# Minibinder mutations against Immediate-early protein 2

The site on Immediate-early protein 2 from Luteipulveratus posed a problem of mixed chemistry. It was built largely of leucines, valines and prolines, interspersed with hydroxyl groups, arginines and exposed backbone. A binder had to cover that greasy surface without stranding polar groups away from both water and a hydrogen-bonding partner.

Target sequence: MSVPVQIVRTSPVAAERLWEVFVDWPRHGAYVPLSRLEVTGRPGVGQVVDAITRLGPLEVHDTMRVDIWQPPSRERPGVALLTKTGRVLSGFGRLEITATGAGSRVQWDEDVRPRPAWLGRLTAPVATVPTRMLFARVVDGLVREAEQSR

Starting design, a minibinder of 92 residues: SLAELIEEFAEKAKELVDLLEESDDDDDEEEIAEAAEEAEEALENIMEAVGIDFSEIGFDYEFSSGSSPSVVLFTLLNALQYVAIKPEEEEE

Predicted starting complex, target first:
């Protein structure tokens, strides 16, 4: 499995605080133009996250389900996996937060895969500068929020 | 005008999205490919109008006939979102 975009940052805040900010999924929308995130269900496996992009008549739903939910502890990293479940996009988003001696480290992996072969094209996962810059903006903004609200 | 180019992209992208969400067999494959090409061209017109070149931002993916329509759609949406961010970066 390839991972076309990976963003890694460190912060002096504790892993638990960084986790609380990052898994509050609607916060992500503040950093992605034209988009908002809506959640259904309680935090944990089975929670549904719908990232909605809208431009005039266009409305695109990137629907995801939490398939891994492991809050951070002293002995284990925090891990959340959002599996894309909609008809338009497939792949996943993965959050990993690790406690460090100086605070914490966050890693976000984003993988967008083509739909199965019935759509008829040879493809590979795509890493693009726009996608990397967007996810870096999200991660940096959320880290800043966690640091400012300590 | 840029507003007209953005409106055209939104219309073409909506046609693509509707086909992708409603398609249930191979009969729609040609229509999906045509809609993807039209949305891609509309985005290229926006990027030209604002002065962003795909090669300057390091795209190593081609919008060729070998591309999945879903990947093309994702790429087009992220490129448009990047265009929306770029003016903020230029203020510094």
């Amino acid at each position: 499995m390839s991972v076309p975009v990976q963003i890694v940052r460190t912060s002096p805040v504790a892993a638990e605080r960084l986790w609380e900010v990052f898994v509050d999924w609607p916060r992500h929308g503040a950093y992605v133009p034209l988009s908002r995130l809506e959640v259904t269900g309680r935090p944990g496996v089975g929670q549904v996250v719908d990232a909605i992009t809208r431009l005039g008549p266009l409305e695109v739903h990137d629907t995801m389900r939490v398939d891994i939910w492991q809050p951070p502890s002293r002995e284990r990293p925090g891990v959340a996996l959002l599996t894309k479940t909609g008809r338009v996009l497939s792949g996943f988003g993965r959050l990993e937060i690790t406690a460090t001696g100086a605070g914490s480290r966050v890693q976000w992996d984003e993988d967008v895969r083509p739909r199965p072969a019935w759509l008829g094209r040879l493809t590979a996962p795509v890493a693009t500068v726009p996608t990397r810059m967007l996810f870096a903006r999200v991660v940096d903004g959320l880290v800043r929020e966690a640091e400012q609200s300590r | 005008s840029l507003a007209e180019l953005i409106e055209e992209f939104a219309e073409k992208a909506k046609e693509l999205v509707d086909l992708l969400e409603e398609s249930d067999d191979d009969d729609d494959e040609e229509e999906i490919a045509e809609a993807a090409e039209e949305a891609e061209e509309a985005l290229e017109n926006i990027m030209e109008a604002v002065g962003i070149d795909f090669s300057e931002i390091g795209f190593d993916y081609e919008f060729s006939s070998g591309s999945s329509p879903s990947v093309v759609l994702f790429t087009l949406l992220n490129a448009l979102q990047y265009v929306a961010i770029k003016p903020e970066e230029e203020e510094e």

Every structure and outcome described here was computed, and none was measured in an experiment.

The starting binder relied mainly on two helices. Helix 1 lay along the target's Leu55, Pro57 and Leu58 and reached the loop holding Arg87 and Val88. Helix 4 ran from that loop, past the target's Val60 and Val112, to Pro33 and the target helix carrying Pro130, Thr131 and Leu134. A script chose the mutations, making each on the running best. Mutated positions always refer to the binder.

## Step 1: Aspartate in place of Gly66

Aspartate in place of Gly66 gave a better predicted binder. The glycine, in helix 3, had only grazed the target's Arg121 and Leu122, and the aspartate merely brushed Leu122. No salt bridge appeared, so the contacts did not explain the gain. Glycine tends to destabilize helices, and replacing it may have steadied the binder itself. Asp66 was carried forward in the new running best.

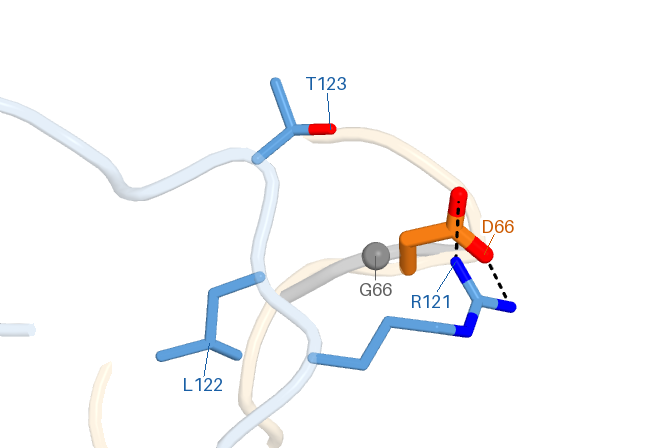
Aspartate in place of Gly66 near the target's Arg121, Leu122 and Thr123, with the old side chain in gray, the new one in orange and target residues in blue. Only one of the repeated predictions is pictured each time, with dashes for its possible hydrogen bonds; the discussion ignores those that don't recur across predictions.

## Step 2: Asparagine in place of Gln81

With asparagine in place of Gln81, computed binding went down. From helix 4, the glutamine had hydrogen-bonded to the target's Ser35 and the backbone of Pro33 while resting against Pro33 and Leu134. Asparagine made only glancing contact with the target's Val32, Pro33 and Leu34. The binder's Ser70 also lost its bond to the Val88 backbone, and its Asn78 came away from Thr131 and Leu134. An amide held one carbon closer to the helix probably could not reach the same partners. Gln81 was kept.

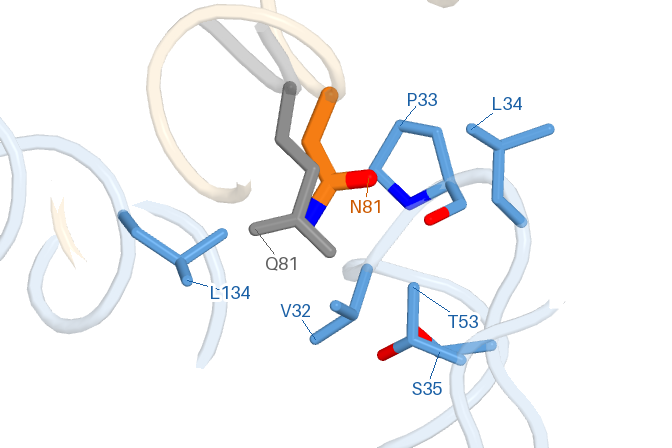
Asparagine in place of Gln81, with the target's Val32, Pro33, Leu34, Ser35 and Leu134.

## Step 3: Leucine in place of Ser68

Leucine in place of Ser68 scored below the running best. This loop serine had sat against the target's Pro114, whereas leucine found no lasting contact and the binder shifted on the target. The binder's Ser70 lost its hydrogen bond to Val88, Asn78 left Leu134, and Gln81 no longer pressed against Pro33. Leucine can pair well with proline, but here its bulk may have disturbed the loop leading into helix 4. The serine stayed.

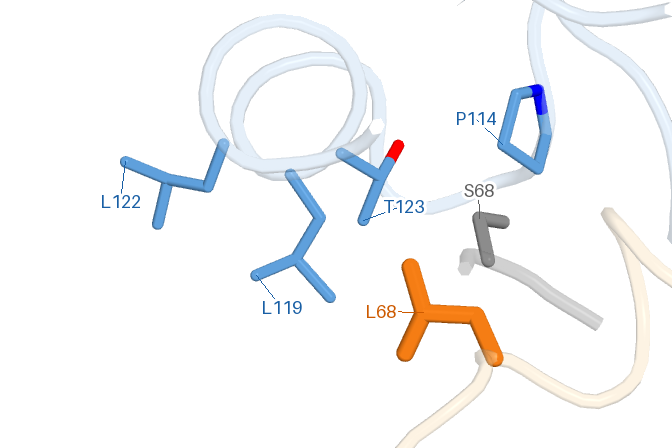
Leucine in place of Ser68, with the target's Pro114, Leu119, Leu122 and Thr123.

## Step 4: Threonine in place of Ser70

Threonine in place of Ser70 made a poorer predicted binder. In the running best, this helix 4 serine had hydrogen-bonded to the backbone of the target's Val88 and Arg115 and nestled against Val88 and Pro114. Threonine retained only the packing against Val88, and the binder's Ser68 lost touch with Pro114. Since both residues carry a hydroxyl, the extra methyl probably kept it from pointing at the backbone. The mutation was dropped.

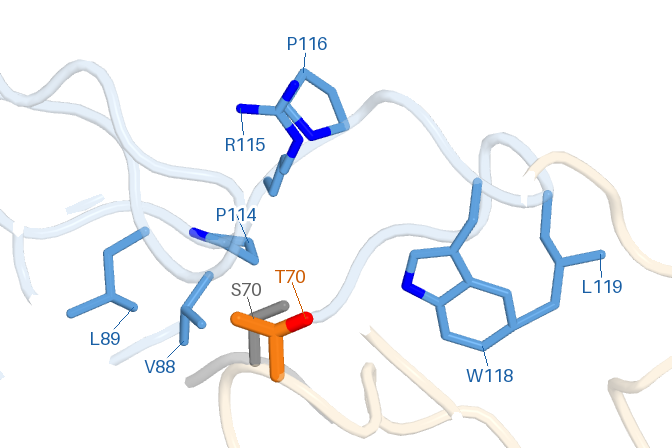
Threonine in place of Ser70, with the target's Val88, Leu89, Pro114 and Arg115.

## Step 5: Histidine in place of Phe9

Computed binding fell steeply with histidine in place of Phe9. The phenylalanine, in helix 1, had leaned on the target's Leu55. The variant could not be placed on the target with confidence, so its contacts were unknown. Histidine's smaller, polar ring was plausibly a poor partner for leucine, and it may also have weakened the binder's own core. Phe9 was retained.

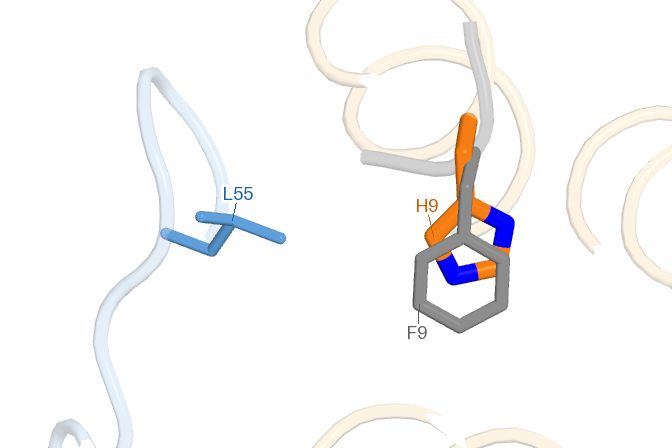
Histidine in place of Phe9, with the target's Leu55.

## Step 6: Alanine in place of Gln81

Alanine in place of Gln81 also lowered computed binding. It still touched the target's Pro33 and Leu134, but a methyl group could not make the hydrogen bonds to Ser35 and the Pro33 backbone. Together with the asparagine result, this suggested that the position needed both a polar tip and the length to deliver it. Glutamine again stayed.

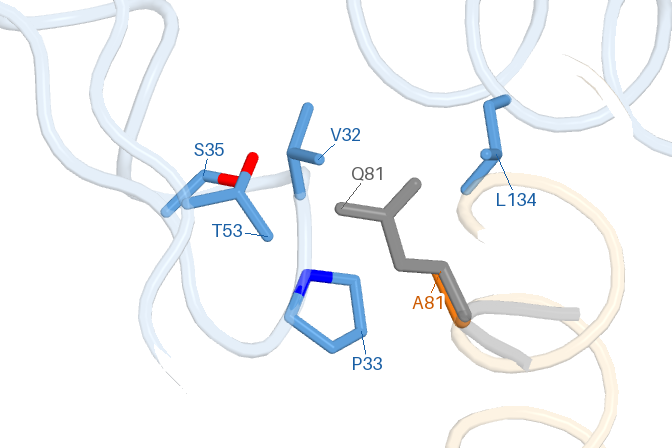
Alanine in place of Gln81, with the target's Val32, Pro33, Ser35 and Leu134.

## Step 7: Isoleucine in place of Lys14

The design with isoleucine in place of Lys14 was a poorer predicted binder. The helix 1 lysine had lain against the target's Pro57 and Leu58, with no salt bridge. No reliable arrangement emerged for the variant, leaving the cause uncertain. Lysine can lay its flexible carbon chain on a nonpolar patch while its charge stays in water, which a short, branched side chain cannot imitate. The running best was unchanged.

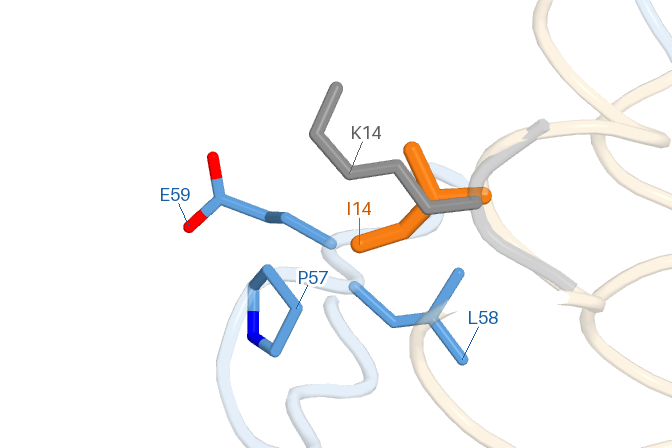
Isoleucine in place of Lys14, with the variant laid onto the earlier design's pose beside the target's Pro57, Leu58 and Glu59.

## Step 8: Serine in place of Asn78

Serine in place of Asn78 scored below the running best. From the middle of helix 4, asparagine had hydrogen-bonded to the target's Thr131 and fitted against Pro130, Thr131 and Leu134. Serine touched only Pro130, and the binder's Leu20 lost contact with Val88. The smaller residue was apparently too short to fill the space or reach the threonine, and it was not kept.

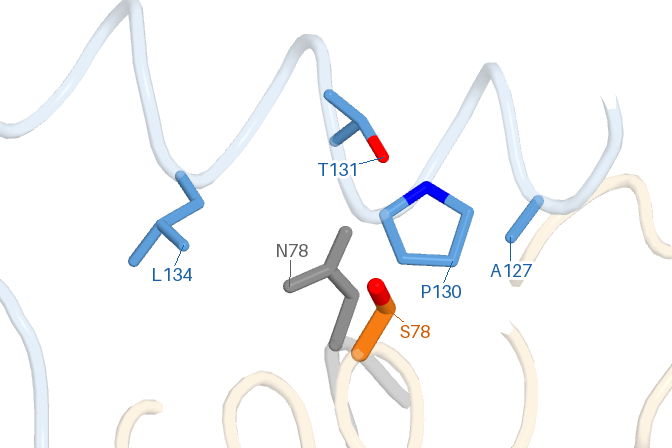
Serine in place of Asn78, with the target's Ala127, Pro130, Thr131 and Leu134.

## Step 9: Glutamate in place of Asp24

Glutamate in place of Asp24 left computed binding about level. The loop aspartate had skimmed the target's Trp118, and glutamate skimmed both Trp118 and Arg87. Elsewhere, the binder's Phe74 met Val126 and its Glu89 formed a salt bridge with Arg137, to no net benefit. This peripheral position seemed to accept either acid, and Asp24 remained.

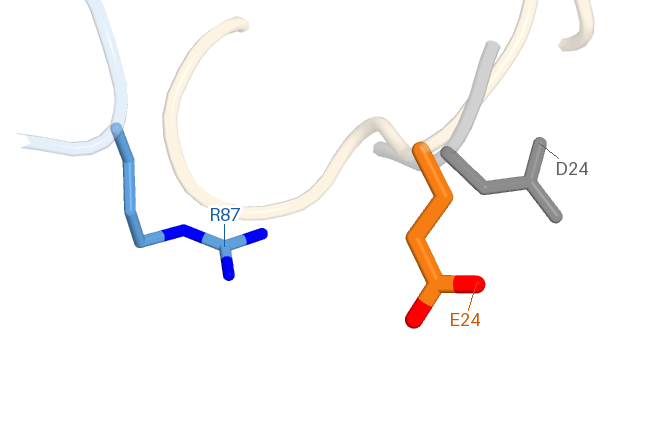
Glutamate in place of Asp24, with the target's Arg87.

## Step 10: Tyrosine in place of Lys14

Tyrosine in place of Lys14 produced a far poorer predicted binder. Lysine's contacts with the target's Pro57 and Leu58 gave way to a complex too uncertain to interpret. With both a branched and an aromatic replacement scoring lower, added hydrophobic surface seemed not to be what this spot needed. Lysine's flexibility, its charge or both may have mattered, and it was retained.

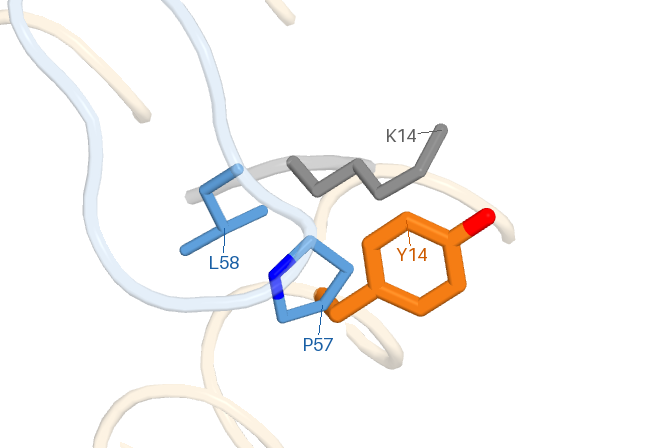
Tyrosine in place of Lys14, with the target's Pro57 and Leu58.

## Step 11: Isoleucine in place of Leu20

Isoleucine in place of Leu20 scored about the same as the running best. Both isomers rested on the target's Val88 from helix 1, and in the variant the backbone of the binder's Ser23 gained a hydrogen bond to Arg87. The Val88 contact apparently tolerated either branching pattern. With no clear gain, Leu20 stayed.

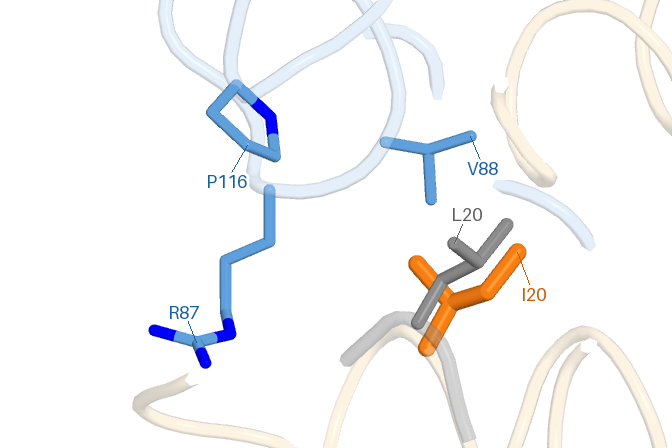
Isoleucine in place of Leu20, with the target's Arg87, Val88 and Pro116.

## Step 12: Serine in place of Asp60

Computed binding dropped with serine in place of Asp60. The aspartate, in a loop, had only fleetingly met the target's Ala127, Thr128 and Val129, and serine made no consistent contact. Such faint contacts offered little explanation, although the aspartate may have helped shape its own loop. The mutation was discarded.

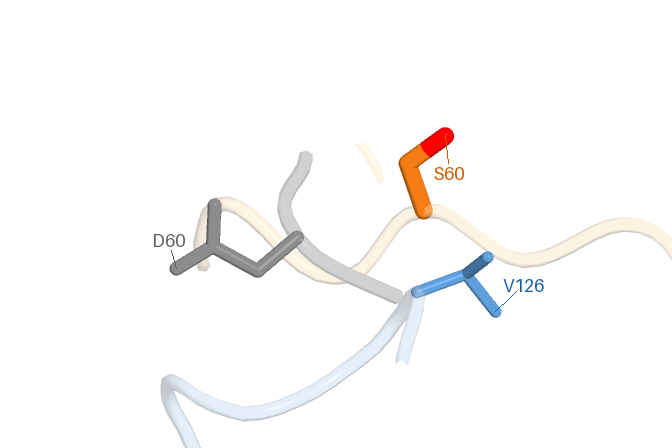
Serine in place of Asp60 near the target's Val126, with the old binder laid onto the new pose.

## Step 13: Tyrosine in place of Leu77

Tyrosine in place of Leu77 scored far below the running best. The leucine had projected from helix 4 onto Val60, in a target strand. The tyrosine variant yielded no trustworthy placement. A long, rigid ring probably overfilled the space or buried its hydroxyl without a partner. Leu77 was kept.

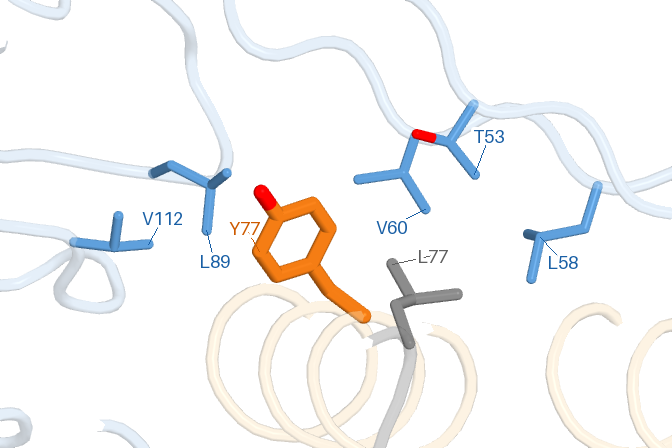
Tyrosine in place of Leu77, with the target's Thr53, Leu58, Val60, Leu89 and Val112.

## Step 14: Glutamate in place of Thr75

With glutamate in place of Thr75, computed binding went up. The helix 4 threonine had simply rested against the target's Thr128. Glutamate lay along Ala127 and Thr128 and hydrogen-bonded to the Thr128 backbone and the side chains of Thr128 and Thr131. Its length probably brought the carboxylate within reach of these donors at the start of the target helix, where negative charge is generally well received.

Nearby, the binder's Phe74 gained contact with Phe135, Ala79 with Pro130 and Val71 with Arg113, while Ser70 and Val71 let go of Pro114. Glu75 joined Asp66 in the running best.

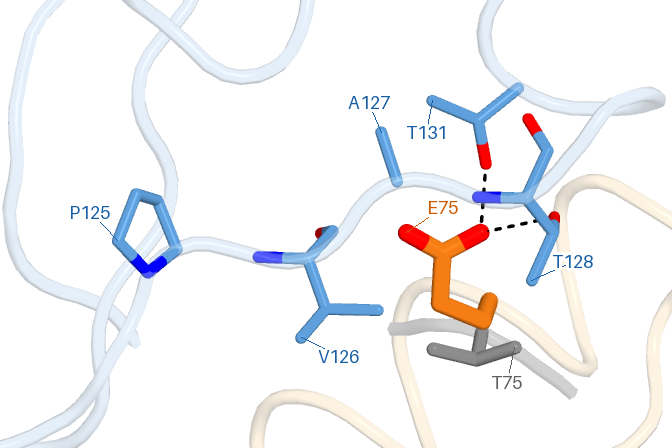
Glutamate in place of Thr75, with the target's Val126, Ala127, Thr128 and Thr131.

## Step 15: Glutamine in place of Ile57

Glutamine in place of Ile57 gave a far better predicted binder. The loop isoleucine had had no stable contact with the target. Glutamine settled against the target's Val129 and Pro130, and its backbone hydrogen-bonded to that of Val129. The binder's Leu80 also reached Leu55, while Val71 lost Arg113.

Because the new bond joined main chains, the glutamine's amide was not its source. Removing a residue branched close to the backbone may instead have let the loop lie against the target. Gln57 was carried forward with Asp66 and Glu75.

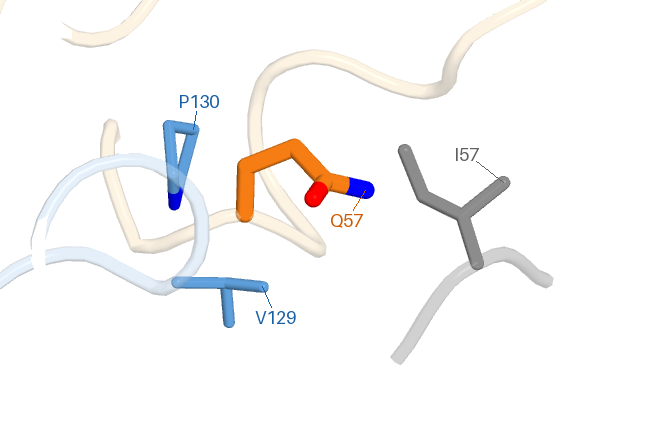
Glutamine in place of Ile57 beside the target's Val129 and Pro130, with the old binder laid onto the new pose.

## Step 16: Asparagine in place of Glu21

Asparagine in place of Glu21 sent computed binding sharply down. The glutamate, in helix 1, had packed against the target's Val88 while its backbone hydrogen-bonded to Arg87. Asparagine preserved that bond but lost the packing. Farther away, the binder's Phe9 parted from Leu55 and Phe63 from Thr128. Shorter reach, lost negative charge near an arginine and a weaker helical preference could all have contributed. Glu21 stayed.

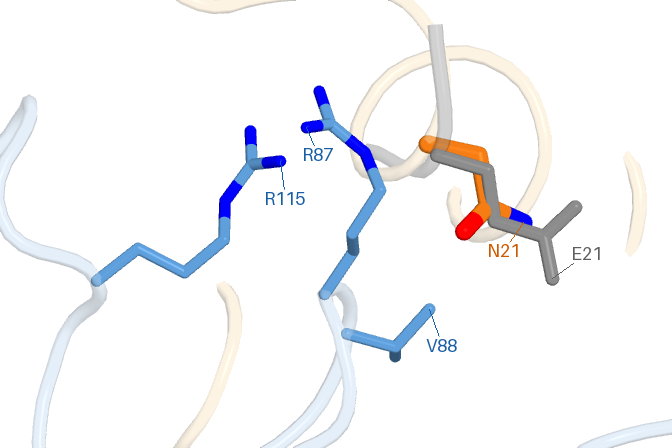
Asparagine in place of Glu21, with the target's Arg87, Val88 and Arg115.

## The resulting design

The overall best came from step 15 and carried aspartate in place of Gly66, glutamate in place of Thr75 and glutamine in place of Ile57. It was a far better predicted binder than the start, with a confidently modelled interface.

Final sequence: SLAELIEEFAEKAKELVDLLEESDDDDDEEEIAEAAEEAEEALENIMEAVGIDFSEQGFDYEFSSDSSPSVVLFELLNALQYVAIKPEEEEE

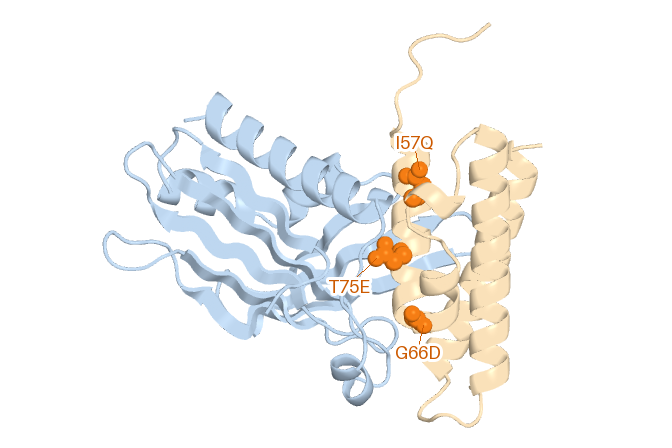
The whole final complex, with the target in pale blue, the binder in pale orange and the side chains that differ from the start as orange spheres.

## What this target wants from a binder

The predictions favored well-fitted nonpolar side chains on the target's greasy surface: Phe9 on Leu55, Leu77 on Val60, and leucine or isoleucine at binder position 20 on Val88. The binder's Phe74, against Leu89, Val112, Thr131 and Phe135, and its Tyr82, against Pro130 and Met133, also carried the modelled interface, though neither was varied. Long, flexible, charged residues were preferred at its edges, with Lys14 over Pro57 and Leu58, and Glu21 beside Arg87 and Val88.

On helix 4, the predictions favored polar groups of matching reach: Ser70 for the target's Val88 backbone, Glu75 for Thr128 and Thr131, Asn78 for Thr131, and Gln81 for Ser35 and the Pro33 backbone. They also favored glutamine at binder position 57, with its loop against Val129 and Pro130, and, for less evident reasons, aspartates at 60 and 66.

They argued against shortening the binder's side chains at 21, 78 or 81, enlarging the serines at 68 or 70, putting histidine at 9 or tyrosine at 77, and trading Lys14 for a hydrophobic residue. Greasy as the site was, the computed gains all came from adding polar residues.